A phenylalanine sits at the end of a helix on our target, with a strand and its flanking loops nearby, and that is the site we are looking at. The target is SH1215, a putative universal stress protein from Styela clava, and the binder is a 64-residue miniprotein. Every structure and binding effect here is computed, not measured.

Here is the target: MAEYTELENQEEDGGLRIMVCVDGSNHADAAFDFYVGNFHRPENRVIFIHVANLIMPSNIYTGGMGVMIPSGPSQDDVQKERKRVKELKEKYHEKCMQMGVKKHEFVAFMEGDHGLGATIVDAAKKRSVNTIVCGCRGLGAIRRTILGSVSDYVLHHSHVPTLICPKKSRN

And here is the starting binder: MIEIELDEERKILFARFKGSSLRLKLYESSLEIQERMIEVAVERSKEYKEFFKEILKKIKEVMQ

This is the structural model for those sequences.
Amino acid sequence: MAEYTELENQEEDGGLRIMVCVDGSNHADAAFDFYVGNFHRPENRVIFIHVANLIMPSNIYTGGMGVMIPSGPSQDDVQKERKRVKELKEKYHEKCMQMGVKKHEFVAFMEGDHGLGATIVDAAKKRSVNTIVCGCRGLGAIRRTILGSVSDYVLHHSHVPTLICPKKSRN
Amino acid sequence: MIEIELDEERKILFARFKGSSLRLKLYESSLEIQERMIEVAVERSKEYKEFFKEILKKIKEVMQ
Repeated sequence: MAEYTELENQEEDGGLRIMVCVDGSNHADAAFDFYVGNFHRPENRVIFIHVANLIMPSNIYTGGMGVMIPSGPSQDDVQKERKRVKELKEKYHEKCMQMGVKKHEFVAFMEGDHGLGATIVDAAKKRSVNTIVCGCRGLGAIRRTILGSVSDYVLHHSHVPTLICPKKSRN
Repeated sequence: MIEIELDEERKILFARFKGSSLRLKLYESSLEIQERMIEVAVERSKEYKEFFKEILKKIKEVMQ
């Protein structure tokens, strides 16, 4: 696996498998827009990854039915998070349709035991992606160039090319 | 002004143009893929074309 090349994991038509990390923020939106505007080719597949940070079974959004949470957040809290995830999925589906990104899919996970960044890195391995695309966090009042902790983790711990896209400064 | 720096130890390329910053983790096993992605960006970009050309130049230096 250490010498495994990304060329062996390409789509059948030679397209790349691009993971885009999304969380509903303007930074994630800007990262996707930056990818589409500069890097996207029709043969590429965009795999949107969202990691939920509510107490939800980890298997609910990995392509199978998960185990029900035995105790934890209220039923109302779980339902609200499911609606939020669904709205996010619909949002990016609509963006893809409008921008001509035909090959796309959306996957949601519960945060794993080792945190959000580790969950993203593990998901990238499992899905054999060629590249991870993330947004930077916006400039904080204390430090103007601070990279968000999740994006920093992914940048340093991923085993594939990782692109941290700029925030647009149009406002 | 286009600023490009490579952290040789961590293999992270930092590039800045007009207040926007881009970070790219480089991998020797994937440099060809990364080169192709940046080449696409040079071809497609309107506002950032010269920016991506400088990034591409740096990646090609690393490949040698």

The binder's first helix lies over that phenylalanine, Phe39, while its third strand pairs with the target's backbone at Thr162 and Ile164. Each design makes swaps in the best binder so far, which we'll call the template.

We begin with R23V and A41K. Binder Arg23 rests on target Leu155 and Ile164, and binder Ala41 on target Asn38 and Phe39. Here the pair sharply lowers predicted binding. No reliable complex emerges; lysine may be too long for alanine's place.

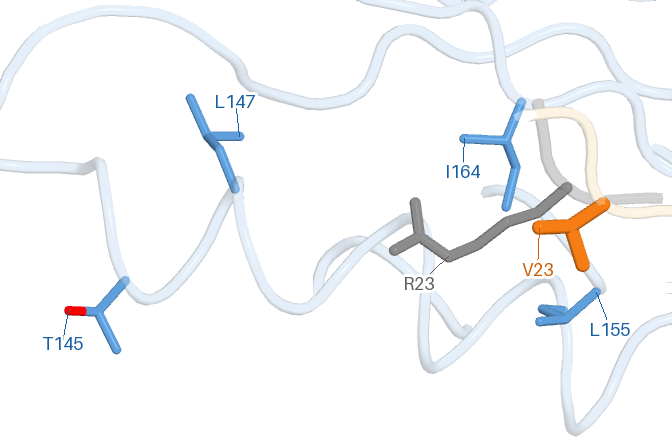
R23V by target Leu155 and Ile164, with the old side chain gray, the new one orange and target residues blue. The close-ups each come from a single predicted structure, whose polar contacts are dashed; the discussion ignores those that don't recur across predictions.

Next come L24K, I33P and A41T. Binder Leu24 grazes target Leu163, Ile33 meets target Glu6 and Leu16, and Ala41 sits as before. These swaps make modelled binding far weaker, leaving the binder's placement uncertain. Proline could disrupt the helix, though any of the three may contribute.

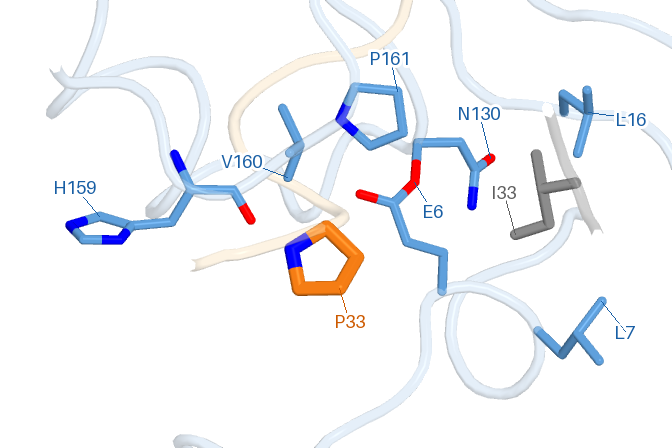
I33P laid onto the template's pose, near target Glu6, Leu16 and Pro161.

Now take Y27L and F52I. Binder Tyr27 covers the target loop from His159 to Pro161 and hydrogen-bonds to Ser158's backbone; Phe52, on the binder's second helix, touches target Phe34, Asn38 and Phe39. Next to the template, this variant is predicted to bind much worse. Leu27 loses the hydrogen bond but still covers the loop, while Ile52 reaches neither phenylalanine. Lost aromatic packing is a plausible cause.

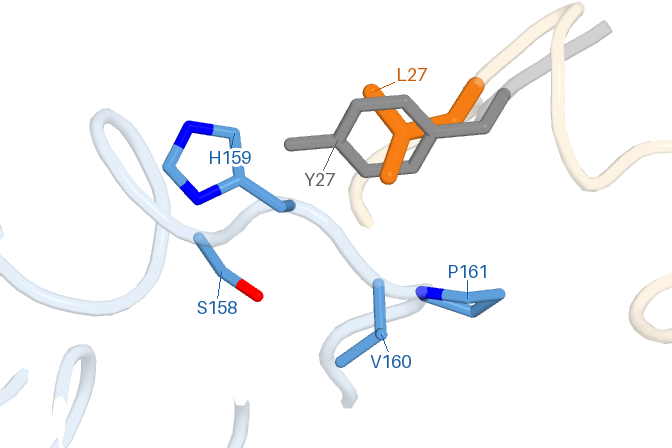
Y27L beside target Ser158 through Pro161.

L24T and I33M revisit the positions facing target Leu163 and Leu16, and R44Y replaces a helix arginine that bonds to the target backbone at Val36 and His40. The computed outcome, against the template, is a large loss. With no dependable pose, we cannot divide the blame.

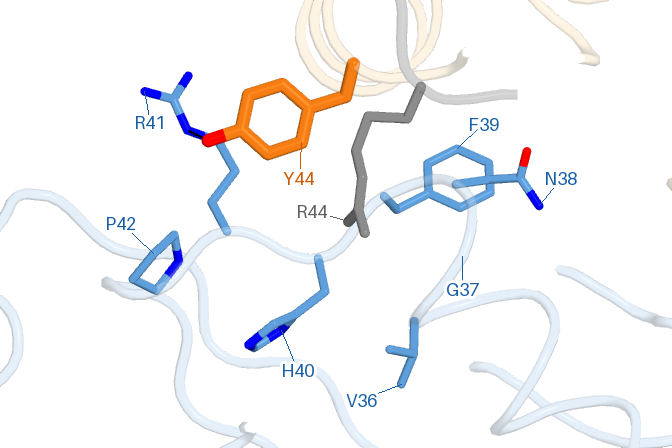
R44Y near target Val36, His40 and Arg41.

I38V, A41M and F52W all surround target Phe39, which binder Ile38 brushes and Ala41 and Phe52 press against. On this prediction, they would make binding far weaker. The docking is unresolved, but methionine and tryptophan together may overfill this patch.

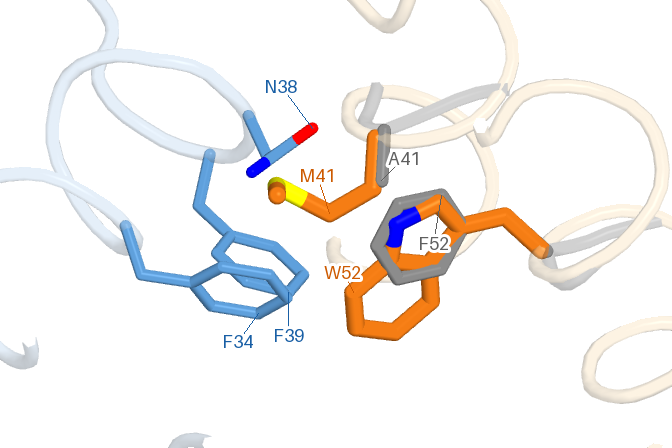
A41M and F52W laid onto the template's pose, by target Phe34, Asn38 and Phe39.

On the pairing strand, we have L22D and K25Q. Binder Leu22 touches target Leu163, and Lys25 bonds to the target backbone at His156 and Thr162. Here the swaps greatly lower expected binding, and no convincing pose remains. A carboxylate on a greasy surface is a likely problem, since it must shed water there.

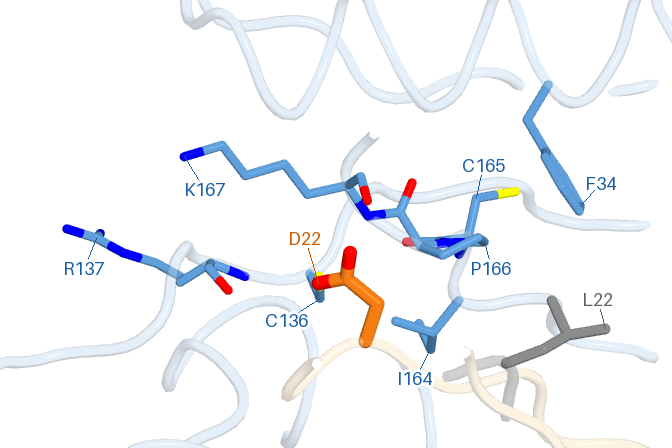
L22D laid onto the template's pose, near target Phe34, Cys165 and Pro166.

Consider R23Y, M37F and A41E. Binder Met37 nestles among target Leu16, Phe39 and Thr131, while Arg23 and Ala41 face the target's Ile164 and Asn38 respectively. The trio makes predicted binding much weaker. There are no trustworthy contacts to read, though crowding around target Phe39 would fit.

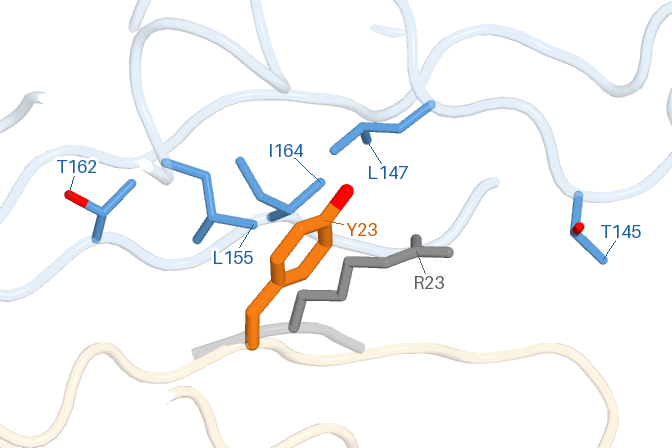
R23Y laid onto the template's pose, by target Leu155 and Ile164.

Then come R23I, L24I and Y27P, at the positions facing target Leu155, Leu163 and the His159 loop respectively. Next to the template, this variant binds better in the model, and we carry all three forward. Binder Ile23 keeps the backbone pairing, Ile24 settles onto target Leu163, and Pro27 covers the loop without tyrosine's hydrogen bond. Isoleucine is hydrophobic and favors strands, which may help, but the credit stays with the group.

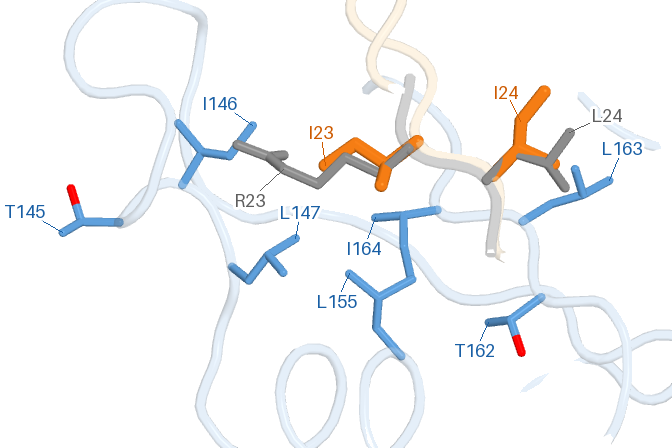
R23I and L24I against target Leu155, Leu163 and Ile164.

I24N and R44E change that isoleucine on target Leu163 and the arginine bonded to target Val36 and His40. The predicted outcome is a loss relative to the template. Binder Asn24 still touches the leucine, and Glu44 trades the backbone bonds for a salt bridge with target Arg41. A polar amide probably suits a leucine neighbor poorly, although the charge reversal could also matter.

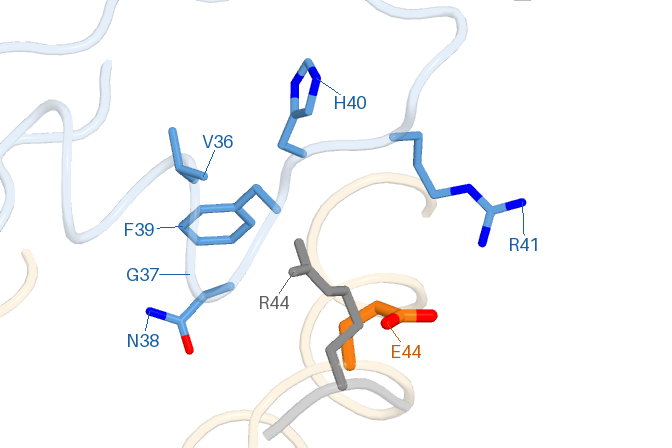
R44E near target Val36, His40 and Arg41.

S21E comes alone, at a strand serine that only skims target Ile164 through Pro166. On this prediction, it would make binding stronger, so it joins the template. Binder Glu21 hydrogen-bonds to both the backbone and side chain of target Thr145. Glutamate's longer reach likely explains the gain, though nearby polar contacts also rearrange.

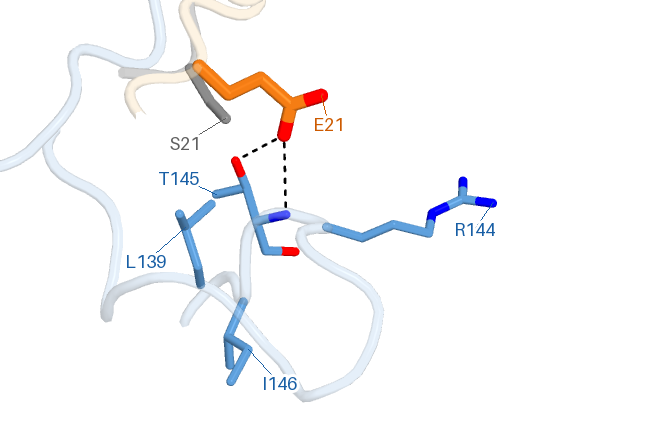
S21E beside target Arg144 and Thr145.

K46P alters a binder loop residue with no lasting target contact. Here the swap keeps modelled binding about steady, and the template stands. Proline makes no lasting contact either, which probably explains the indifference.

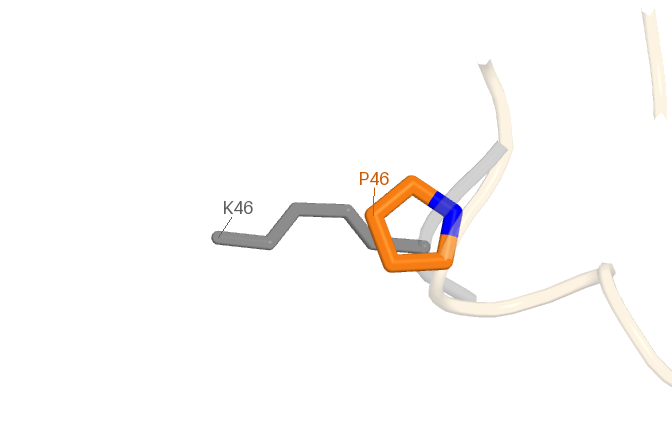
K46P, with no target residue near enough to draw.

Now for S20L and R44K. Binder Ser20 lies on target Pro166, and Arg44 holds the target backbone at Val36 and His40. The pair makes computed binding essentially no different and is not kept. Both newcomers preserve those contacts, lysine presumably standing in as another long, positive hydrogen-bond donor.

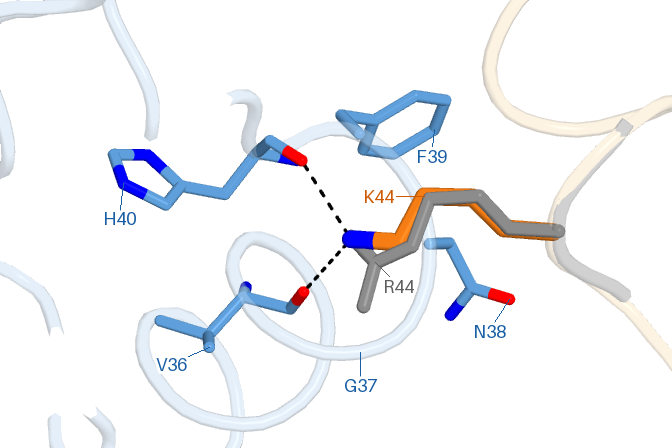
R44K by target Val36, Asn38 and His40.

With R10N and Q34S, we change a loop arginine that hydrogen-bonds to target His156 and a helix glutamine resting on target Pro161. This variant is expected to bind better than the template, and replaces it. Both shorter side chains now scarcely reach their partners, while binder Ile12 gains contact with target His156 and binder Glu47 forms a salt bridge with target Lys168. The binder may be settling differently, but the contacts give no clear explanation.

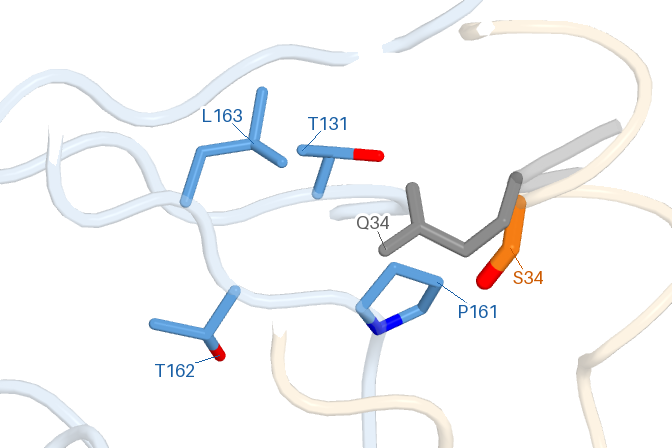
Q34S near target Thr131 and Pro161.

Now R44Y appears by itself, replacing the arginine bonded to target Val36 and His40. Compared with the template, the predicted outcome is a wash, and arginine stays. Binder Tyr44 gives up those bonds and leans on target Arg41. So the bonds seem replaceable, and the earlier loss involving R44Y more likely came from L24T or I33M, although the template has since changed.

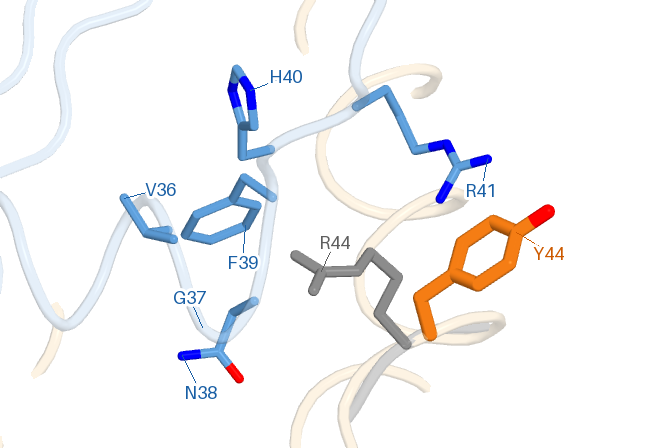
R44Y alongside target Val36 through Arg41.

Next are G19W and R36F. Binder Gly19, in a loop, grazes target Leu139 and Arg143; binder Arg36, on the first helix, bonds to target Gly14's backbone and touches Leu16. On this prediction, binding would be about the same, so neither is kept. Trp19 hardly engages, and Phe36 lies against target Leu16 and Arg41, perhaps offsetting the lost bond with packing.

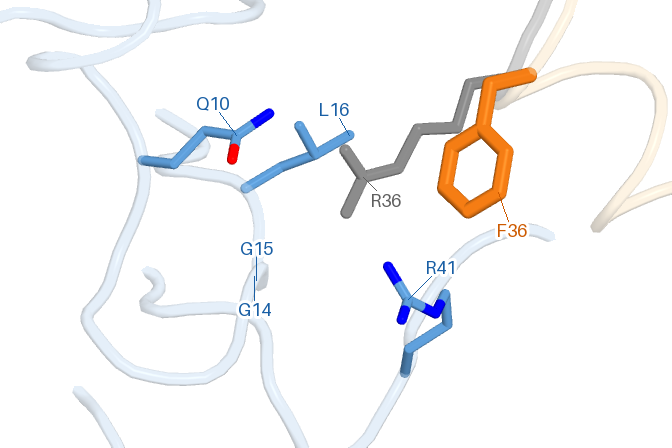
R36F among target Gly14, Leu16 and Arg41.

G19I and Y48E change the same glycine and a loop tyrosine in light contact with target Phe34, Asn38 and Lys168. Here the swaps leave predicted binding roughly level, and we keep the template. Binder Ile19 only brushes target Leu139, and Glu48 finds no steady partner. The salt bridge to target Lys168 disappears, suggesting that it contributes little.

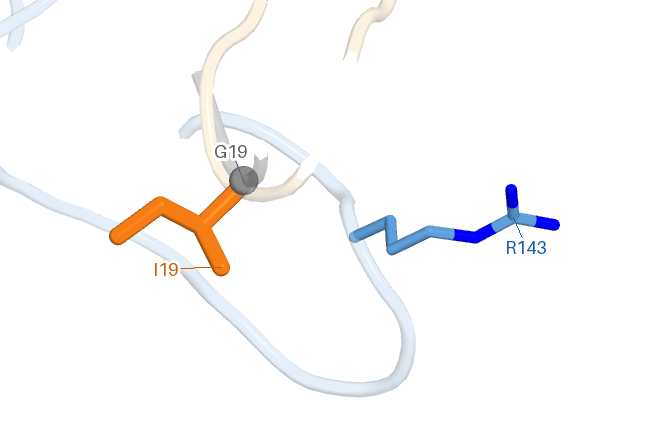
G19I near target Arg143.

E21S and P27Y restore starting residues where binder Glu21 holds target Thr145 and Pro27 covers the target's His159 loop. They make modelled binding weaker and are dropped. Ser21 still bonds to the threonine's side chain but loses its backbone, while Tyr27 regains the bond to target Ser158. Since S21E helped alone, undoing it probably explains at least part of this.

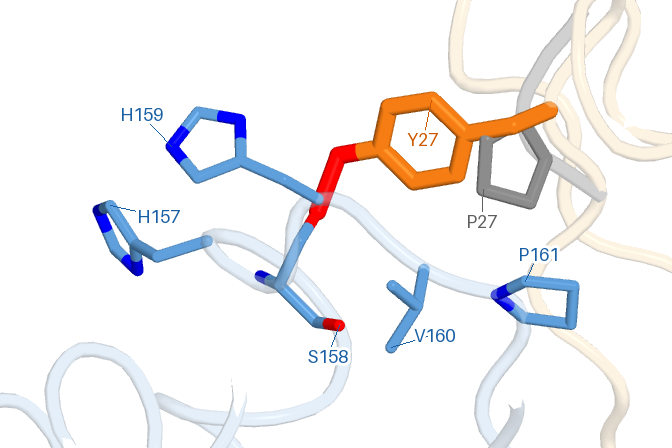
P27Y beside target Ser158, His159 and Val160.

Take F17D, R44K and V62L. Binder Phe17, on the second strand, and Val62, on the second helix, have no stable target contact; Arg44 bonds to target Val36 and His40. Next to the template, this variant is predicted to bind about equally well, and is not adopted. Lys44 keeps those bonds and the other two stay off the interface, which likely accounts for the tie.

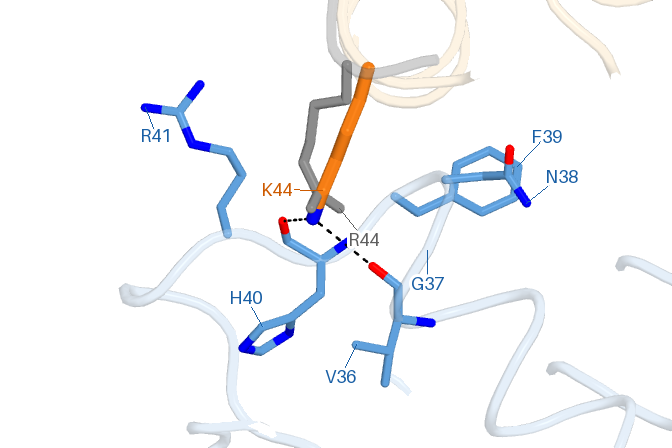
R44K against target Val36, Gly37, Asn38 and His40.

The best design overall therefore carries R10N, S21E, R23I, L24I, Y27P and Q34S. Its complex is modelled with confidence, and its predicted binding is far better than the starting binder's.

Here is its sequence: MIEIELDEENKILFARFKGSELIIKLPESSLEISERMIEVAVERSKEYKEFFKEILKKIKEVMQ

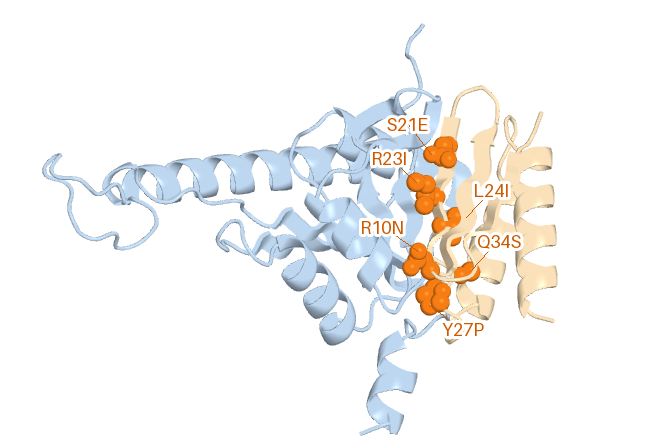
The final complex, with the target pale blue, the binder pale orange and side chains that differ from the start as orange spheres.

So what does this target want? The predictions favor a binder strand paired with target Thr162 and Ile164, with hydrophobic residues at binder positions 22 to 24 and a glutamate at 21 reaching target Thr145. Binder Pro27 suits the target's His159 loop, and shorter polar residues suit binder positions 10 and 34, though these gains come only in combinations. Around target Phe39, the favored binder keeps a flexible Met37, a small Ala41 and an aromatic Phe52. Binder position 44 accepts arginine, lysine or tyrosine, and loop positions 19, 46 and 48 appear forgiving.

On the evidence of grouped swaps, the predictions argue against enlarging binder Ala41, replacing Phe52, putting proline in the helix at 33, and placing polar or charged side chains at 22 or 24.